Reading an antibody interface on a fungal thioredoxin

The binder covers a patch of thioredoxin from Eurotiomycetidae made of a tryptophan-bearing loop, an acidic stretch running into a short helix, and the largely hydrophobic loop that follows. It is an antibody Fv, with chains VH and VL. All structures and binding outcomes here come from prediction, and none has been measured.

The target sequence is MVVQEIKNRGDYDKALAGEKLVLIDCFATWCGPCKAIAPKVDEFSETFAAEVDVYKVDVDECSELAAELGVRAMPTFIFFKNGQKLESVAGASPEPILAAINKFK

The starting design is VH: QVQLVQSGAEVKKPGSSVKVSCKASGGTLSDYVVSWVRQAPGQGLEWMGGIFASSGTTNYAQKFQGRVTITADESTSTAYMELSSLRSEDTAVYYCARDIQSGEIPQGFDVWGQGTMVTVSS VL: QSVLTQPPSVSGAPGQRVTISCTGGNSNIGNRGKVHWYQQLPGAAPKLLIYGNFILMSGVPDRFSGSQSGTSASLAITGLQADDEADYYCQSYDKSTNLVFFGGGTQLTVL

Computed backbone of the complex, before any changes:
Amino acid sequence: MVVQEIKNRGDYDKALAGEKLVLIDCFATWCGPCKAIAPKVDEFSETFAAEVDVYKVDVDECSELAAELGVRAMPTFIFFKNGQKLESVAGASPEPILAAINKFK
Amino acid sequence: QVQLVQSGAEVKKPGSSVKVSCKASGGTLSDYVVSWVRQAPGQGLEWMGGIFASSGTTNYAQKFQGRVTITADESTSTAYMELSSLRSEDTAVYYCARDIQSGEIPQGFDVWGQGTMVTVSS
Amino acid sequence: QSVLTQPPSVSGAPGQRVTISCTGGNSNIGNRGKVHWYQQLPGAAPKLLIYGNFILMSGVPDRFSGSQSGTSASLAITGLQADDEADYYCQSYDKSTNLVFFGGGTQLTVL
Repeated sequence: MVVQEIKNRGDYDKALAGEKLVLIDCFATWCGPCKAIAPKVDEFSETFAAEVDVYKVDVDECSELAAELGVRAMPTFIFFKNGQKLESVAGASPEPILAAINKFK
Repeated sequence: QVQLVQSGAEVKKPGSSVKVSCKASGGTLSDYVVSWVRQAPGQGLEWMGGIFASSGTTNYAQKFQGRVTITADESTSTAYMELSSLRSEDTAVYYCARDIQSGEIPQGFDVWGQGTMVTVSS
Repeated sequence: QSVLTQPPSVSGAPGQRVTISCTGGNSNIGNRGKVHWYQQLPGAAPKLLIYGNFILMSGVPDRFSGSQSGTSASLAITGLQADDEADYYCQSYDKSTNLVFFGGGTQLTVL
């Protein structure tokens, strides 16, 4: 329902432990496009609450995890299911994110 | 979108001082480190020091300690760098830059002023 | 001598890959240090290209990339173009001194 923040490896492991689709919003506090799309990501989290668990990761606070996830641009949205990475969507456009949600849910 | 606009070019005599201003528009200096970086002709970038504007806390590179003073005026969104006891080797372009992240520990500089040429000659 | 060491120059032909190294120590690049990369075109202020070792700033082509290992960082440029001819600087914060350091700069020539 509310987008939850992953603050460490333990949070990340718990987020990926289930069978539900997982969306991770990789952001930075200084990233204007990240701030601009955040309300839409919140809307997706509410709209698809039965199908998708939505999380966020601050790349400055979790830099090693961001590197492991392959984050190269801001924002980056990464999809997982059953612990397996499915797709990565870079940029602040809601249409590709929605398309990925519908594809994998 | 924040912009940094610096004061104009200066020609100075050895032994004098120069004070360069750096005004922010479209944003704030509060809660950010503002740094001064200089570049002599044909040379690399050299960090001189910085100020965390809201507390007034400064750090200076060892080379400039005792000659450089960095200040900020939050009410005008303006930072200043003063370099004293000028020598010919102080001839350079002086840039101000604001840190990308709020906080007292500088990370990286995404906004730069246009640069101010300071020429020190007799 | 600079705390962060870069080669003074590198060159490459159009379409090639070049890398620019930045070598420091445990207090600035190592131990989770963040290295930033700047491009400086002639007569211009530096422009931040890569934030925090590997994140491309908005508008930077994806043929630019950054990496970090141990106490060294690297900027790689693939598909080299004439417009890439510029000076490149690495920069980090040194935790032991609380100071900012720039590398000495690398002049990239496109042949």

Numbering runs sequentially along each chain, without an antibody numbering scheme. Binder residues carry VH or VL, and the others belong to the target.

At the start, VH I100, VL Y51 and VL M57 lie against the target's W30. VL Y51 and VL K34 bond with D60, and VL R32 pairs with E64. From CDR-L2, VL F54 covers A66, A67 and V71, VL I55 meets V59 and M74, and VL L56 hydrogen-bonds to R72, backbone to backbone. Each mutant is built on, and compared with, the best design so far, called the reference.

Is the mutant with VL R32->F, VL Y51->H and VL I55->L an improvement on the starting design? No, it is predicted to be a large step backward. The model cannot place it reliably, so its contacts are unknown. Phenylalanine cannot keep the salt bridge to E64, histidine may fall short of D60, and leucine branches differently against V59 and M74. Any of these could contribute.

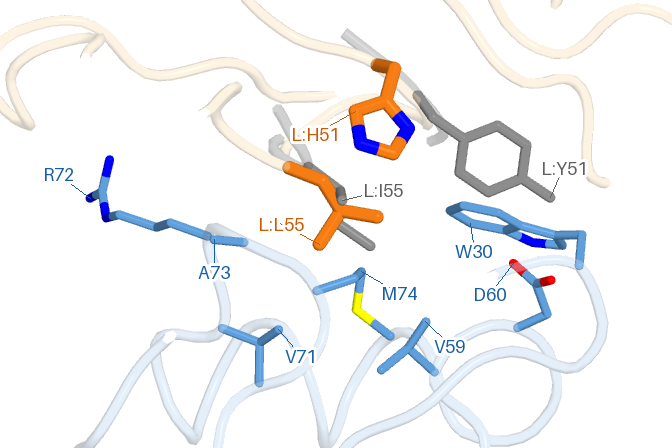
VL I55->L and VL Y51->H beside W30, V59, D60 and M74, with old side chains gray, new ones orange and target residues blue. Only one of the repeated predictions is pictured each time, with dashes for its possible hydrogen bonds; a bond that most other predictions lack is treated as absent in the text.

Suppose we introduce VL F54->L and VL I55->D: what happens to binding? Predicted binding falls sharply, and no trustworthy pose emerges. Leucine offers A66, A67 and V71 less surface than the ring does. Aspartate would bring a charge against the nonpolar V59 and M74, probably a costly place to shed its water.

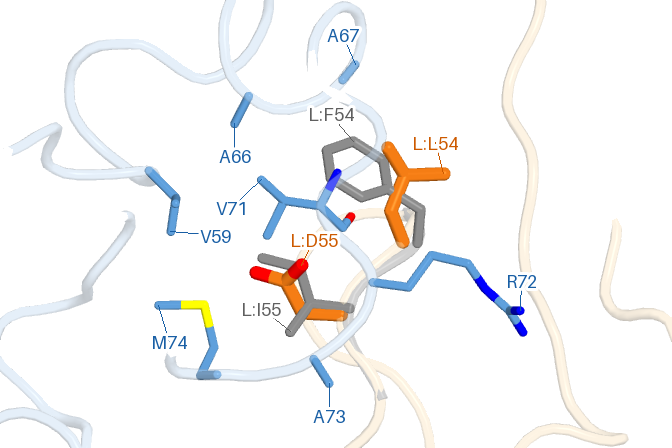
VL I55->D and VL F54->L laid onto the earlier design's pose, near V59, A67, V71 and M74.

In what direction, if any, do VH I100->T, VL R32->K and VL F54->Y move binding? Downward, by prediction. Threonine is smaller and more polar than the isoleucine on W30, lysine has less reach toward E64, and tyrosine adds a hydroxyl near A67. With the pose uncertain, we cannot tell which matters.

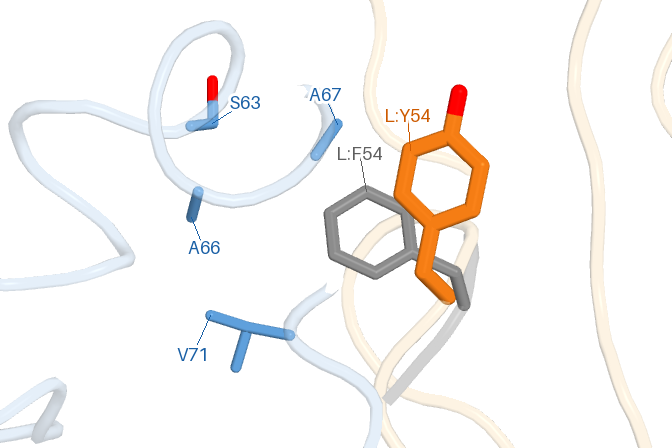
VL F54->Y with the target's S63, A66, A67 and V71.

Is VH Q101->R together with VL F54->Y a gain or a loss? Seemingly a gain in predicted binding. The glutamine in CDR-H3 only grazes T29, W30 and D60, whereas arginine rests against W30 and D60 and forms salt bridges to D60 and E61. The tyrosine keeps A67 but lets go of A66 and V71. A long, positive side chain reaching an acidic patch is the likelier explanation, though neither mutation is tested alone. Both are carried into the new reference.

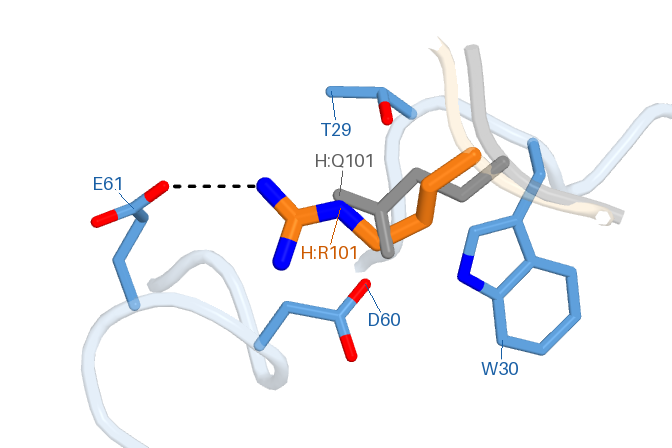
VH Q101->R with the target's T29, W30, D60 and E61.

Would a mutant with VH T58->A and VL Y93->V bind better or worse than the reference? Neither; the prediction is about the same. These positions, in CDR-H2 and CDR-L3, make no lasting contact with the target before or after, which fits the result. The reference stays as it is.

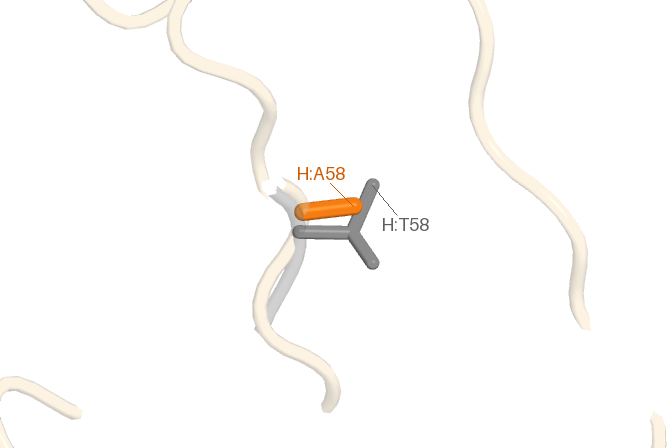
VH T58->A, with no target residue close enough to be drawn.

Do VL R32->K and VL Y51->K improve on the reference? No, they are a large predicted setback, with no dependable pose. Lysine might seem suited to both E64 and D60. But the framework tyrosine lays a flat ring against W30 as well as hydrogen-bonding to D60, and a flexible charged chain is probably a poor substitute.

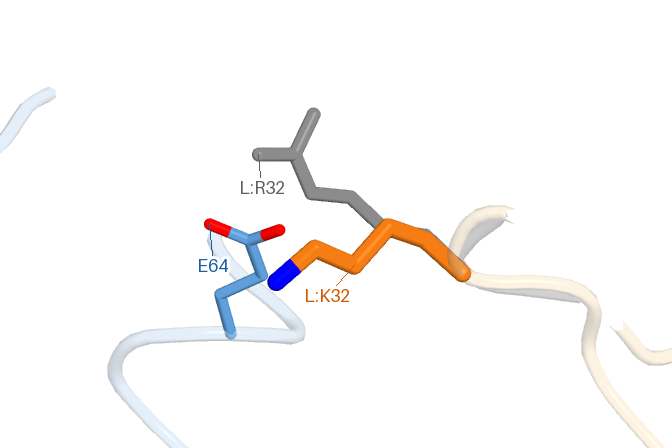
VL R32->K laid onto the earlier design's pose, beside E64.

What happens if we introduce VH Q107->S and VL R32->N? Predicted binding increases. In CDR-L1, asparagine trades the salt bridge with E64 for a hydrogen bond and still lies against that residue, so a positive charge appears dispensable here. VH 107 has no regular contact in either form. Elsewhere, VL G66 gains a backbone hydrogen bond to R72, while VH R101 comes off W30. The gain may reflect this small resettling, and it cannot be assigned to either mutation. Both join the reference.

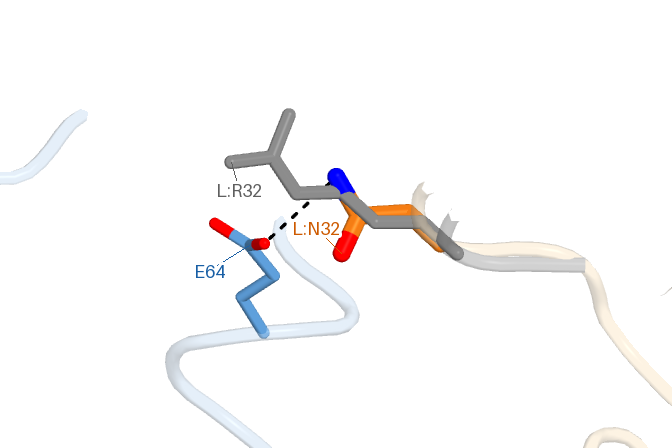
VL R32->N beside the target's E64.

Which way do VH I100->P, VL Y51->F and VL I55->F move binding? Steeply downward in the prediction, which settles on no reliable pose. Proline constrains the CDR-H3 backbone next to W30. Phenylalanine at VL 51 lacks the hydroxyl that bonds to D60, and at VL 55 it may be too bulky for the space by V59 and M74.

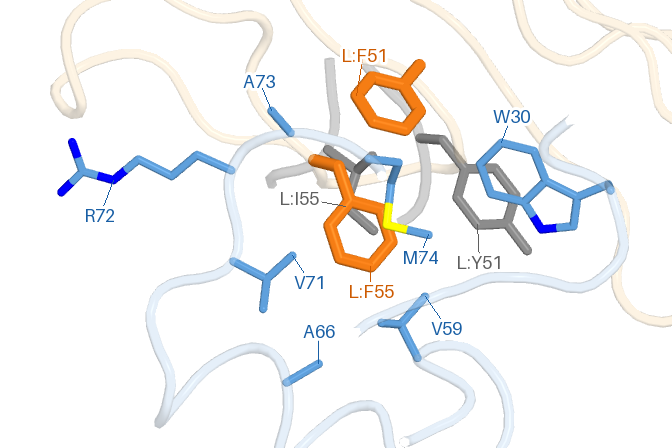
VL I55->F and VL Y51->F near W30, V59, V71 and M74.

Are VH I100->Y and VL Y51->L a gain or a loss? Seemingly a heavy loss of predicted binding, and again the placement is uncertain. Both original residues lean on W30. A ring at VH 100 may crowd the tryptophan, while leucine at VL 51 gives up both its ring and the hydrogen bond to D60. Moving an aromatic group to another position need not preserve the fit.

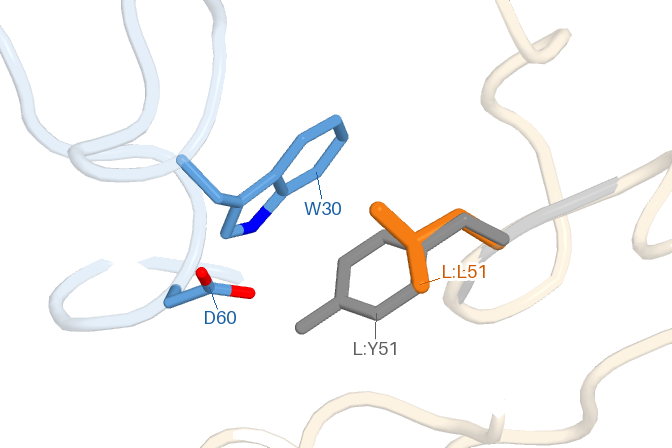
VL Y51->L laid onto the earlier design's pose, beside W30 and D60.

With VL K34->I and VL L56->E, is binding better or worse? Worse than the reference, as modelled. VL K34 by now only brushes S63, as does the isoleucine. Glutamate keeps the backbone bond to R72 and adds a salt bridge, while the framework's backbone bonding to R72 shifts from VL G66 to VL D62 and VL F64. These contacts do not explain the decline. Perhaps losing a lysine and adding an acid suits the target's acidic stretch poorly.

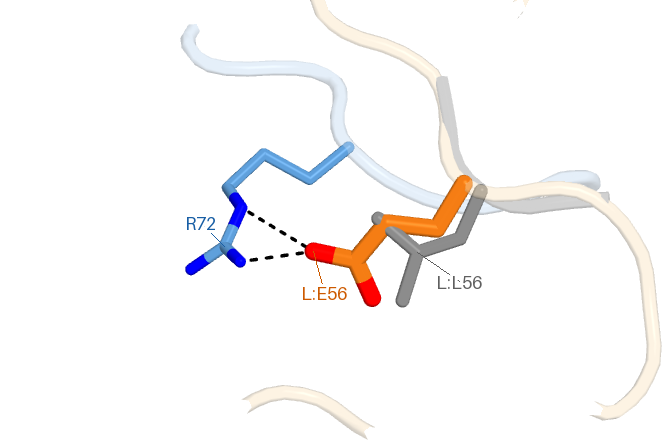
VL L56->E beside the target's R72.

Is the mutant with VL I55->D and VL L56->E an improvement? No, it is predicted to be far worse, and it cannot be placed with confidence. Glutamate could still pair with R72, but aspartate again replaces the hydrophobic contact with V59 and M74. Both mutants carrying that aspartate fare very poorly, suggesting that this spot resists a charge.

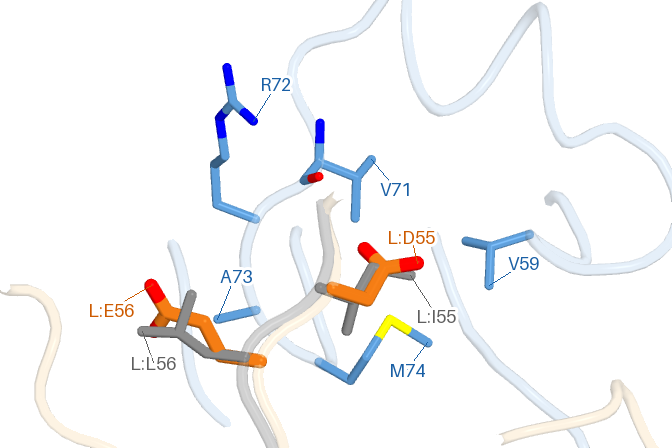
VL I55->D and VL L56->E laid onto the earlier design's pose, near V59, R72 and M74.

Suppose we introduce VH G108->A, VL L56->A and VL Y93->V: how does binding respond? It is predicted to increase. Alanine at VL 56 keeps the bond to R72, which uses only the backbone, and the neighbouring VL I55 now reaches V71 as well. The smaller side chain may let the loop settle closer. VH 108 and VL 93 stay clear of the target, but indirect effects are possible, so the credit belongs to the set. All three pass into the reference.

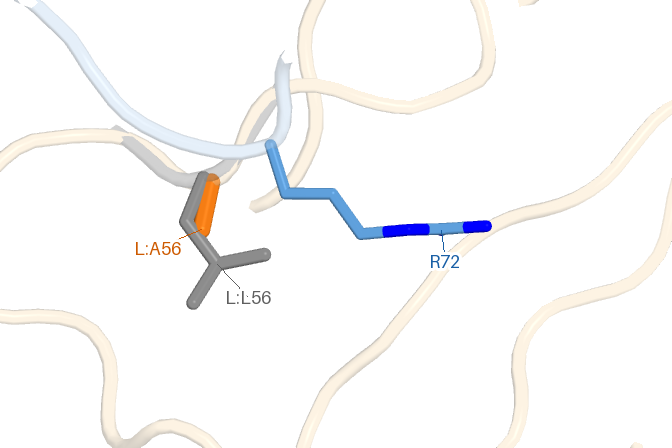
VL L56->A beside the target's R72.

In what direction do VL Y54->W and VL M57->V take binding? Downward, according to the prediction. Tryptophan keeps A67 and extends to R72, but the short valine loses the methionine's hold on W30, and VL I55 slips off V71. The larger ring apparently does not make up for the lost packing.

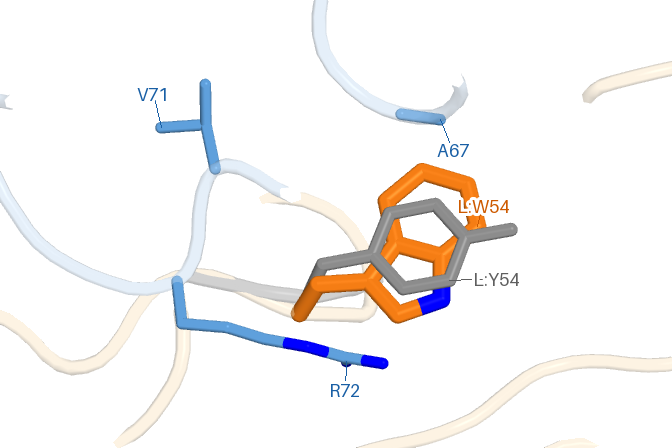
VL Y54->W with the target's A67, V71 and R72.

Would you call VL Y51->T, VL I55->L and VL A56->S a gain or a loss? Seemingly a loss in modelled binding. Threonine still touches W30 but no longer reaches D60. Leucine keeps V59 and M74 and picks up W30, yet leaves V71 and A73, which the isoleucine covers. Serine preserves the backbone bond to R72, while VL N32 stops packing against E64. The lost contacts on the acidic stretch and hydrophobic loop plausibly account for the result.

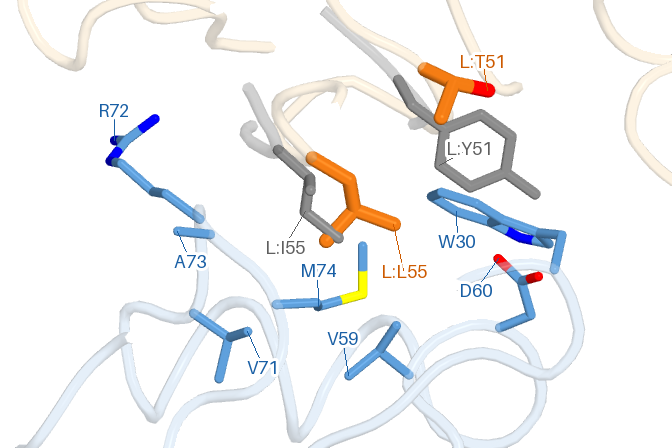
VL I55->L and VL Y51->T near W30, V59, D60, V71, A73 and M74.

Would VH I100->V, VL Y54->F and VL I55->V give better or worse binding? Far worse than the reference, in the prediction, although each removes very little. VH 100 still meets W30, and VL 54 still meets A67. The visible change is at VL 55, where valine holds A73 and M74 but loses V59 and V71. That suggests a close-fitting site, though the other mutations may share the blame.

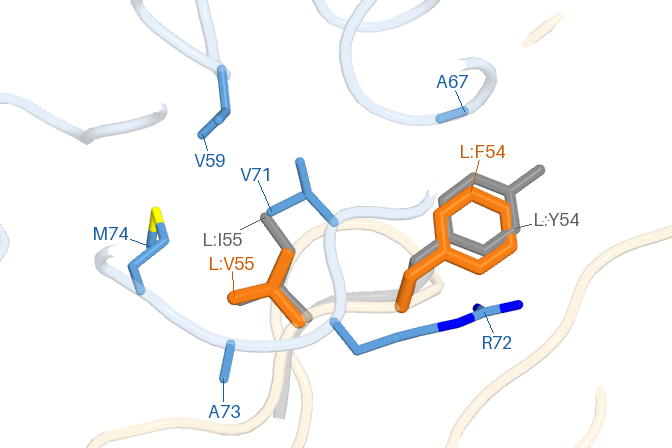
VL I55->V and VL Y54->F near V59, A67, V71, A73 and M74.

Do VL Y51->R and VL Y54->R make an improvement? No, they are a large step backward in predicted binding, leaving no credible pose. Arginine might pair with D60, but these mutations replace the rings on W30 and A67 with flexible, charged chains. Acidic neighbours are probably not enough to compensate.

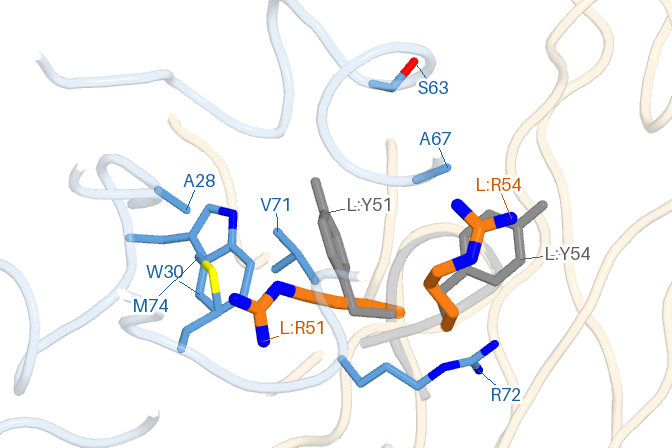
VL Y51->R and VL Y54->R laid onto the earlier design's pose, near W30, S63, A67 and R72.

The best design overall carries VH Q101->R, VH Q107->S, VH G108->A, VL R32->N, VL F54->Y, VL L56->A and VL Y93->V. It is predicted to bind far better than the start, with a confidently modelled interface.

Its sequence is VH: QVQLVQSGAEVKKPGSSVKVSCKASGGTLSDYVVSWVRQAPGQGLEWMGGIFASSGTTNYAQKFQGRVTITADESTSTAYMELSSLRSEDTAVYYCARDIRSGEIPSAFDVWGQGTMVTVSS VL: QSVLTQPPSVSGAPGQRVTISCTGGNSNIGNNGKVHWYQQLPGAAPKLLIYGNYIAMSGVPDRFSGSQSGTSASLAITGLQADDEADYYCQSVDKSTNLVFFGGGTQLTVL

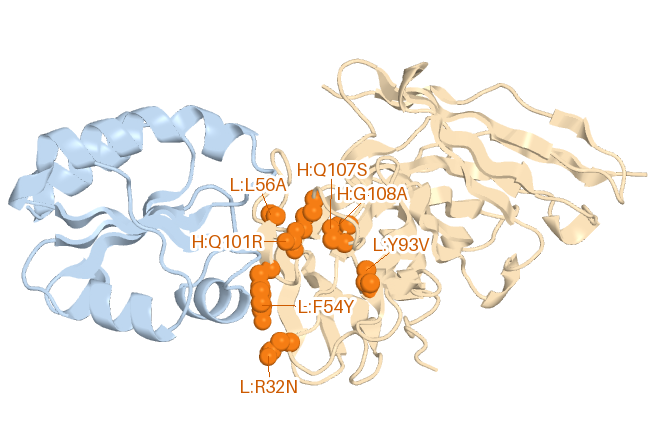
The whole final complex, with the target pale blue, the binder pale orange and side chains that differ from the start as orange spheres.

So what does this target want? The predictions favor isoleucine at VL 55, spanning V59, V71, A73 and M74, and tyrosine at VL 51, packing on W30 while hydrogen-bonding to D60. They favor further hydrophobic cover for W30 from VH I100 and VL M57. Every mutant altering one of these positions is predicted to bind worse, although always with other mutations present.

Around that core, the predictions favor arginine at VH 101 for D60, a neutral hydrogen-bonding asparagine at VL 32 for E64, and tyrosine at VL 54 over A67. R72 is held through the backbones of VL 56 and VL G66, and a small alanine suffices at VL 56. They argue against putting charges in place of the hydrophobic and aromatic contacts, shortening or reshaping the isoleucines, and adding a salt bridge or a larger ring at the expense of the existing fit.